# Engineering a nanobody against a DUF2835 family protein

The target was a bacterial DUF2835 family protein.

Target sequence: MFVRLAISQEELLRLYRGSARTVSALAEDGRRIRFPADALRRLVTDKGVYGQFVIEFDDQHKLVSIQPSSKG

Starting nanobody, numbered sequentially along the chain: QVQLQESGGGLVQAGGSLRLSCAASGTLGSVLFEGWYRQAPGKQREWVAGIIFGKLILYADFVKGRFTISRDNAKNTVFLQMNSLKPEDTAVYYCNRQESSLPPEDDPWGKGTQVTVSS

This is the structural model for those sequences.
Amino acid sequence: MFVRLAISQEELLRLYRGSARTVSALAEDGRRIRFPADALRRLVTDKGVYGQFVIEFDDQHKLVSIQPSSKG
Amino acid sequence: QVQLQESGGGLVQAGGSLRLSCAASGTLGSVLFEGWYRQAPGKQREWVAGIIFGKLILYADFVKGRFTISRDNAKNTVFLQMNSLKPEDTAVYYCNRQESSLPPEDDPWGKGTQVTVSS
């Protein structure tokens, strides 16, 4: 499933100062998804978290992976 | 379980410098956020500086380049270098660490270290 993230440095600060443990995002198919905030660790840059990502969940709705999407 | 210990506070004259340390010990998990906060008498605790995922560094506006947060990954220690200190910086300084494995109410805080800046 594809999701587009656009999370600025200021938004990340508000999330973590607010003790957020999950991130809510709108997938490209219109579904609202939630995944652990820790999953952003490998995605964050000095500008925040931006781009299109491929998310995979298991049969119990737990996050399996989140990776940058190929740009084709 | 994670424990935090602050050190490096003290009495300093205006314009002086102090370096605070926050050592984390115990069974450390994945860090989400590491922050320095301060509380002056009669005021609410306020955020000073933080590190997200051990990578992204952010400061409160009032810092204006006077303070620098850093960490030593090998020692699991976070530092706050405070330069050009002013009397209004007088406060108890606390560190906090947020971990993905803990609920927010269980995230550890240090006991605090007093910083006093004389005019």

All structures and outcomes here were computed, not measured.

## The loops facing target R21 and R41

The first design combined S30Y in the binder's CDR1 with E99W in CDR3. According to the model, binding moved neither up nor down relative to the parent, meaning the best design so far. Y30 rested against target R41, which serine had only grazed, but W99 lost the backbone hydrogen bond to target R21. Binder V31 also lost its bond to target R41, and P104 its contact with target S19. Gains and losses may have cancelled, and neither mutation was kept.

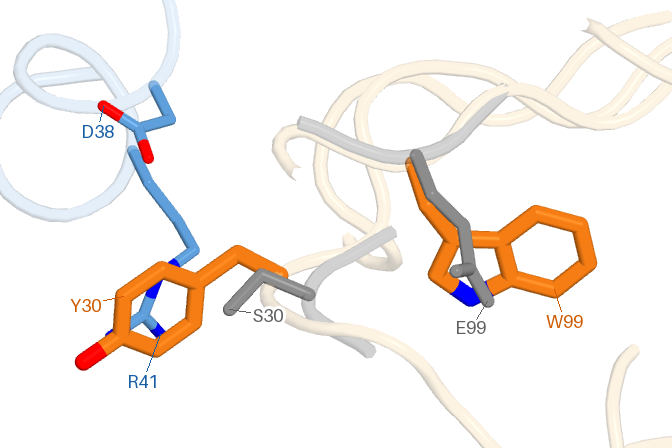
S30Y and E99W with target D38 and R41, showing old side chains in gray, new ones in orange and target residues in blue. These views use one predicted model apiece and draw its polar contacts as dashes; the text follows the consensus of the predictions, so the two can differ.

V31I in CDR1 and L102M in CDR3 were together predicted to leave binding about as it was. These positions bonded to target R41 and R21, respectively, through their backbones, which probably explains why similar side chains were tolerated. The parent was retained.

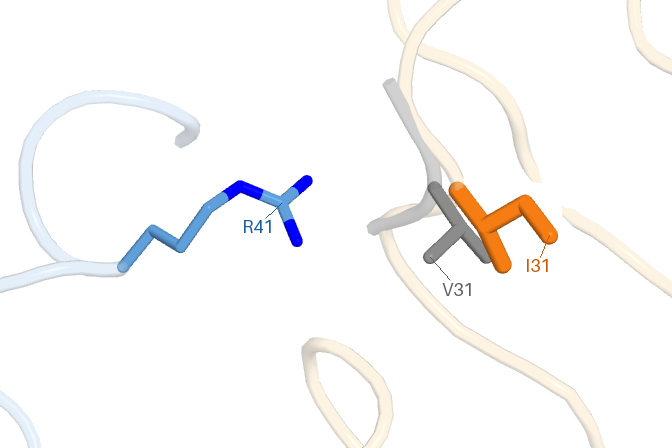
V31I beside target R41.

Next came G54E in CDR2, which made no appreciable difference to predicted binding. Glycine had no stable contact, and glutamate only brushed target R41, forming no salt bridge. Neighboring K55 gained contact with target V44, but the mutation was not carried forward.

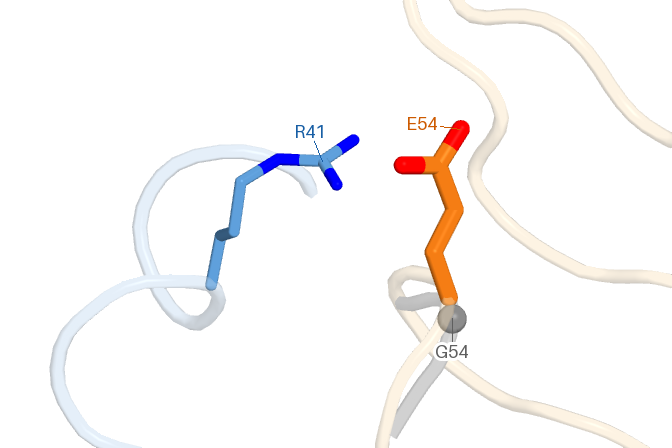
G54E beside target R41.

Bearing L32Y in CDR1 and S100Q in CDR3, the binder was predicted to bind less strongly. L32 had nestled among target Y16, R21 and D38, and S100 had also touched that aspartate. The variant could not be placed reliably and was dropped. Either larger side chain may have crowded the site.

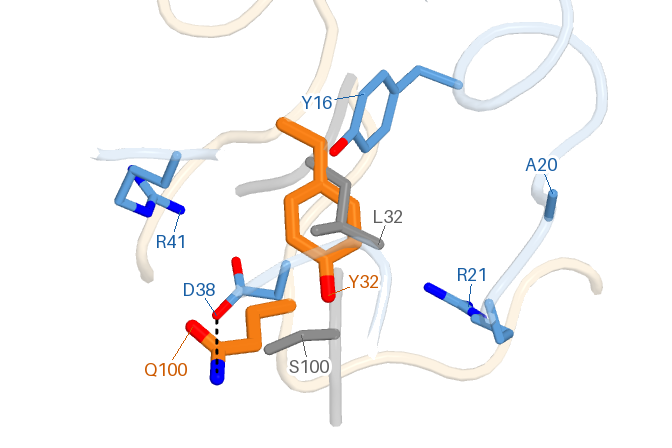
L32Y and S100Q with target Y16, R21, D38 and R41.

L102M alone, compared with the parent, produced roughly equivalent predicted binding. The backbone bond to target R21 again survived. Elsewhere, binder S30 gained a hydrogen bond to target R41 while L56 lost touch with target D46. The parent stood.

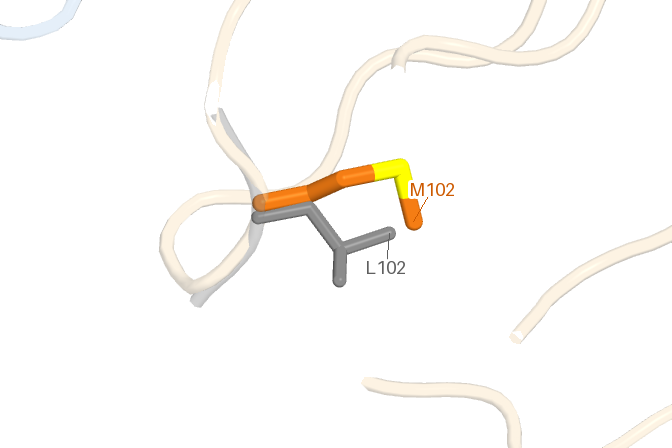
L102M, with no target residue near enough to be drawn.

## CDR2 and the target's nonpolar surface

The binder with I52N in CDR2 was expected to bind far less avidly than the parent. Isoleucine had lain against target L12 and Y16, whereas the asparagine variant had no dependable binding geometry and was rejected. Burying an amide without hydrogen-bond partners is costly, so this single mutation suggested that position 52 needed a nonpolar side chain.

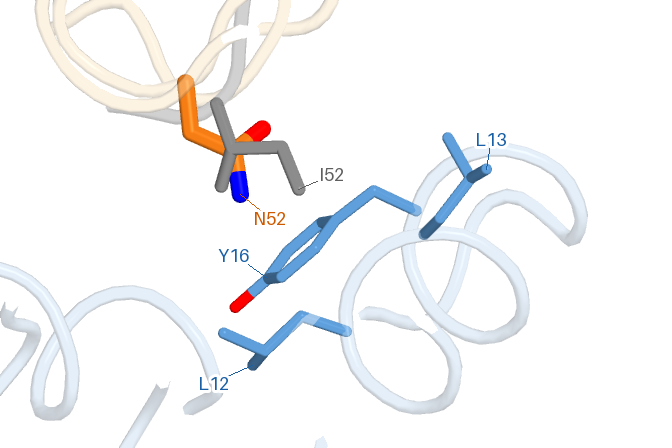
I52N overlaid on the parent's pose, with target L12, L13 and Y16.

After V31W in CDR1 and F53M in CDR2, modelled binding moved downward. V31 had bonded to target R41, and the F53 ring had spanned target Y16, L40, R41 and V44. The new contacts were uncertain, so either the missing ring or the bulky tryptophan could have been responsible. Both mutations were discarded.

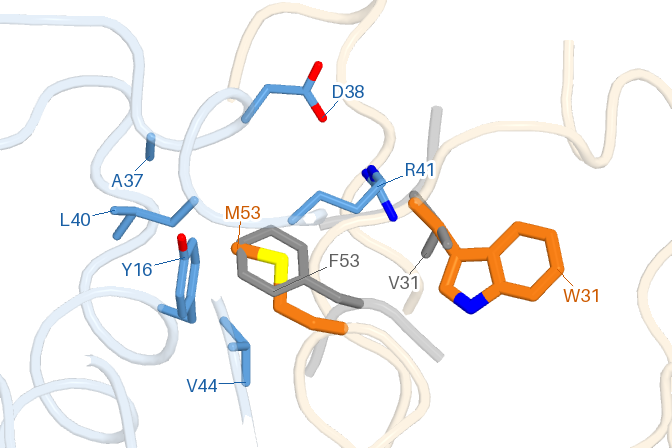
F53M and V31W with target Y16, L40, R41 and V44.

L56I in CDR2 left predicted binding essentially unchanged. Isoleucine preserved leucine's contact with target Q9 and exchanged target D46 for V44. The site apparently accepted either branched shape, and the parent stayed.

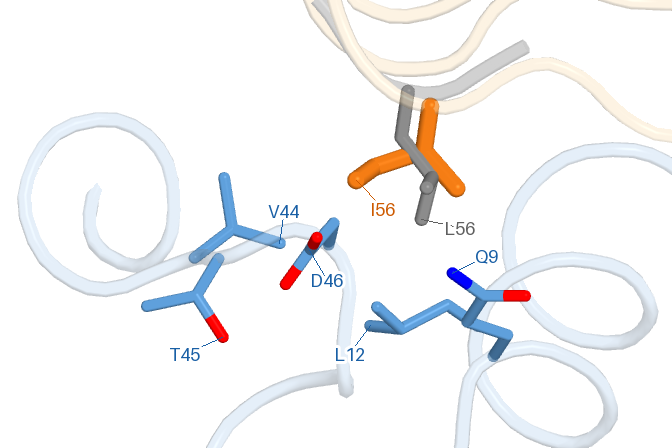
L56I with target Q9, V44 and D46.

The next design paired L56T with Q98F in CDR3, and it hurt predicted binding severely. Threonine offered less nonpolar surface where L56 had met target Q9 and D46, and phenylalanine could not reproduce the hydrogen bond from Q98 to the backbone of target Y16. With no trustworthy model of the complex, the cause remained open, and the pair was dropped.

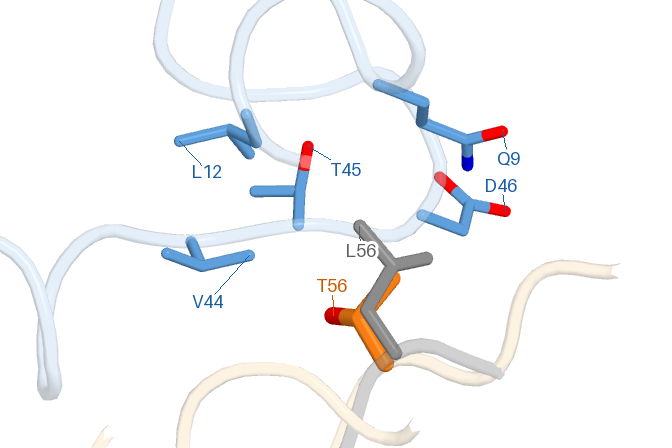
L56T with target Q9, V44 and D46.

Carrying L56F and L58W in CDR2, the binder held the target less strongly in the prediction. Both leucines had touched target Q9, with L58 also reaching target L13. Two aromatic rings may have been too bulky against this helix, although the variant's position was unresolved. Neither was kept.

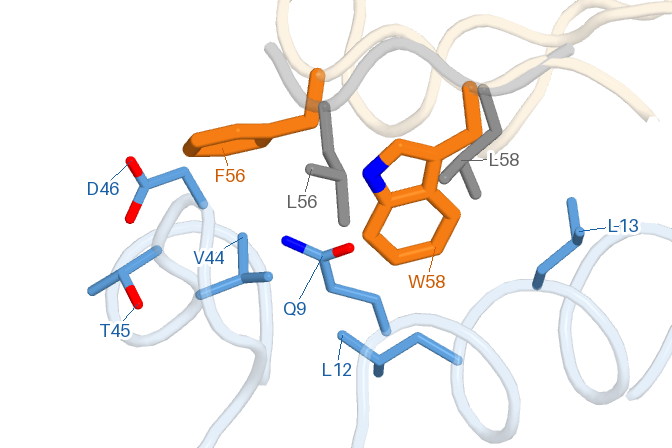
L56F and L58W with target Q9, L13, V44 and D46.

## The surface around target Y16 and R41

S30R and L32D in CDR1, compared with the parent, produced much tighter predicted binding. Where serine had hardly reached the target, R30 formed a salt bridge with target D38 and lay along R41. D32 gave up leucine's contact with target R21, stayed against Y16 and D38, and formed a salt bridge with R41.

Each new residue also sat near a like charge, but the reciprocal pairing plausibly outweighed that repulsion. Binder I52, F53 and Q98 gained packing against target L13, D38 and Y16, respectively. The two mutations, whose contributions were not separated, both entered the new parent.

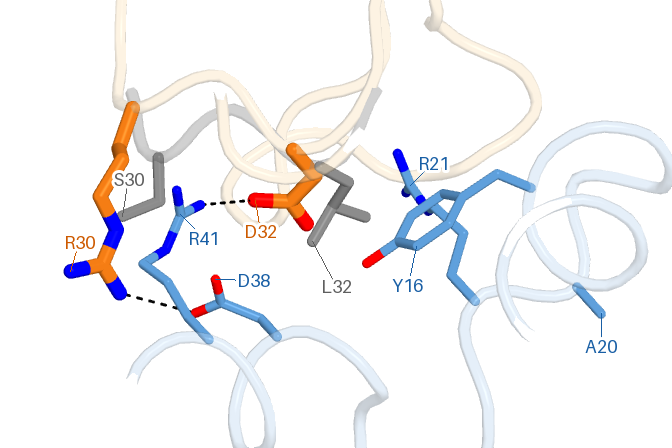
L32D and S30R with target Y16, R21, D38 and R41.

With F53G in CDR2 and E99Y in CDR3, the binder was expected to bind much less avidly than this parent. Glycine removed a ring that had covered target Y16, D38, L40, R41 and V44, while E99 had supplied a backbone bond to target R21. No reliable complex emerged, and the design was rejected. An unfilled space at position 53 was a plausible cause, though E99Y may have contributed.

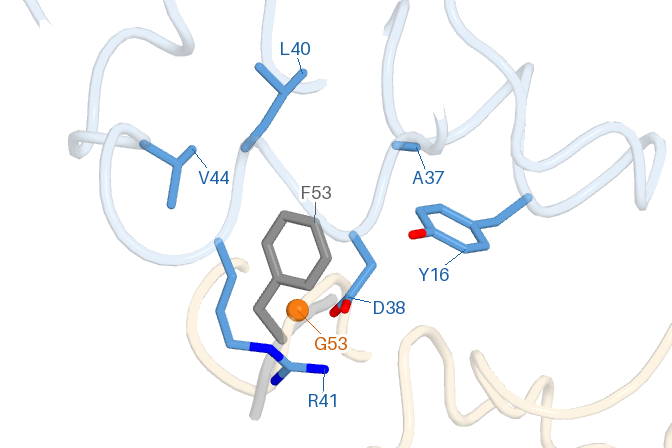
F53G overlaid on the parent's pose, with target Y16, D38, L40, R41 and V44.

In the model, binding fell after Q98N and P103I in CDR3. N98 still touched target Y16 and R21 but no longer bonded to the tyrosine's backbone, and binder D32 lost its packing against target D38. I103, like proline, only skimmed target R21. The shorter side chain at 98 may have filled its site less well, but it was not tested alone. The parent was retained.

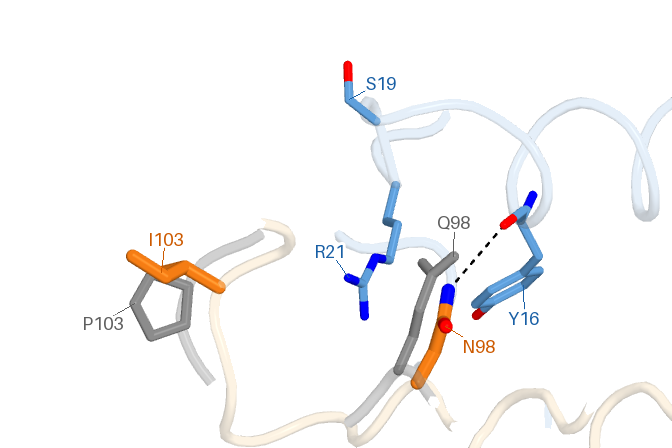
Q98N and P103I with target Y16, S19 and R21.

L58H in CDR2 and Q98M in CDR3 strengthened predicted binding. H58 preserved leucine's contacts with target Q9 and L13 and added a hydrogen bond to that glutamine. M98 lay against target Y16 and S19 instead of Y16 and R21, and lost the bond to the target backbone, which was evidently dispensable here. A long, flexible side chain may have mattered more.

Meanwhile, binder D32 gained a hydrogen bond to target Y16 and lost packing against target D38, and F53 reached target A37. Both mutations were carried forward.

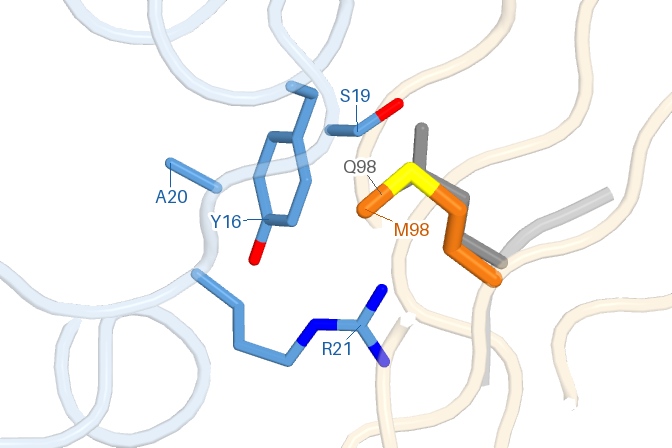
Q98M with target Y16, S19 and R21.

## CDR1 and CDR3 near target D38 and R21

Returning to CDR1, the combination of R30M and D32N hurt predicted binding greatly. M30 still lay along target R41, and N32 touched target Y16 and hydrogen-bonded to R41, but both salt bridges vanished. So did the hydrogen bond to target Y16, the F53 contact with target A37 and the E99 bond to target R21. Since the replacements were broadly similar in size, charge was probably what mattered. Neither was adopted.

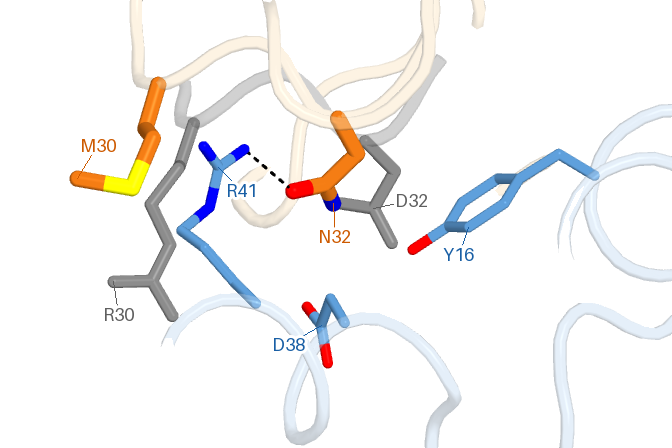
D32N and R30M with target Y16, D38 and R41.

Bearing R30D and V31I, the binder was predicted to bind less strongly. D30 touched target R41 but could not pair with target D38, while I31 kept its backbone bond. Binder F33 and Y37 gained contacts with target R17, but D32 lost its bond to target Y16 and F53 left target A37. Because V31I had been tolerated earlier, the charge reversal was the likelier cause. The parent stood.

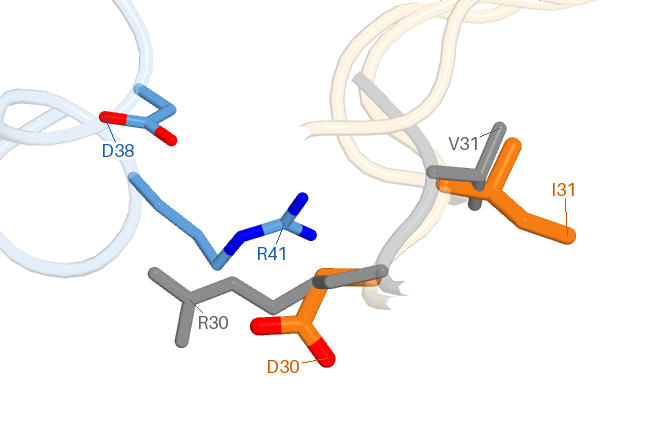
R30D and V31I with target D38 and R41.

D32V in CDR1 with P104W in CDR3 produced far looser predicted binding than the parent. Valine could make neither aspartate's salt bridge to target R41 nor its hydrogen bond to target Y16, and tryptophan added bulk where proline had met target R21. Either change might explain why the variant could not be positioned with confidence, and both were dropped.

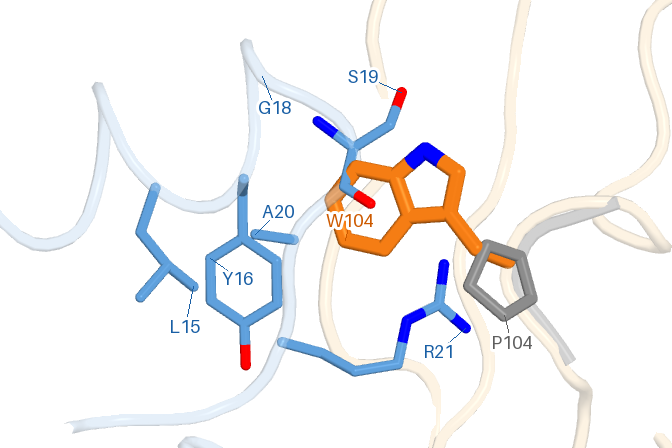
P104W overlaid on the parent's pose, with target Y16, S19 and R21.

The binder with S101Y in CDR3 was expected to bind more avidly than the parent. Serine had made no lasting contact, whereas tyrosine rested on target P36 and hydrogen-bonded to target D38. Aromatic rings pack well against proline, and these gains apparently outweighed the loss of contacts from binder F53 to target Y16 and from P104 to target R21. The mutation was kept.

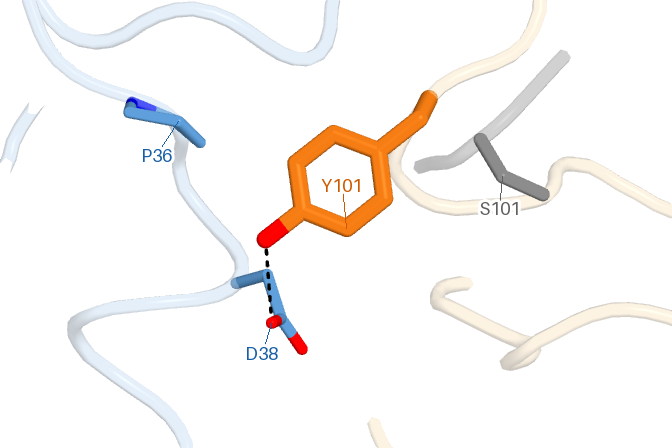
S101Y with target P36 and D38.

## The interface as a whole

The best design carried S30R, L32D, L58H, Q98M and S101Y. Its interface was modelled with confidence, and its predicted binding was far stronger than that of the starting nanobody.

Final sequence: QVQLQESGGGLVQAGGSLRLSCAASGTLGRVDFEGWYRQAPGKQREWVAGIIFGKLIHYADFVKGRFTISRDNAKNTVFLQMNSLKPEDTAVYYCNRMESYLPPEDDPWGKGTQVTVSS

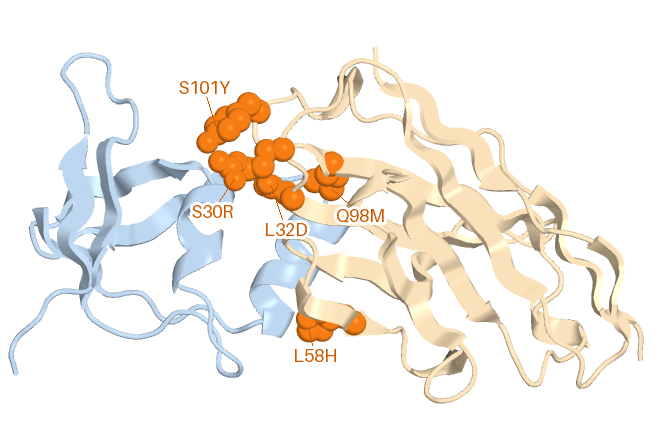
The final complex, with the target in pale blue, the binder in pale orange and the mutated side chains as orange spheres.

The predictions favored complementary charges beside a nonpolar core. Binder R30 and D32 paired with target D38 and R41, while binder F33, W47 and I52 covered the target helix bearing L13 and Y16, and the F53 ring lay over target L40 and V44. Around this core, the models preferred rings able to both pack and hydrogen-bond: tyrosine at 101, and histidine at 58 together with a flexible methionine at 98. Binder positions 31, 99 and 102 contributed through their backbones, and D107 supplied a negative charge for target R21.

The predictions argued against a polar residue at 52 and against neutralizing the charged pair or reversing its charge at 30. On the weaker evidence of paired mutations, they also disfavored removing the ring at 53, shortening the side chain at 98, and placing large aromatic residues at 32, 56, 58 or 98.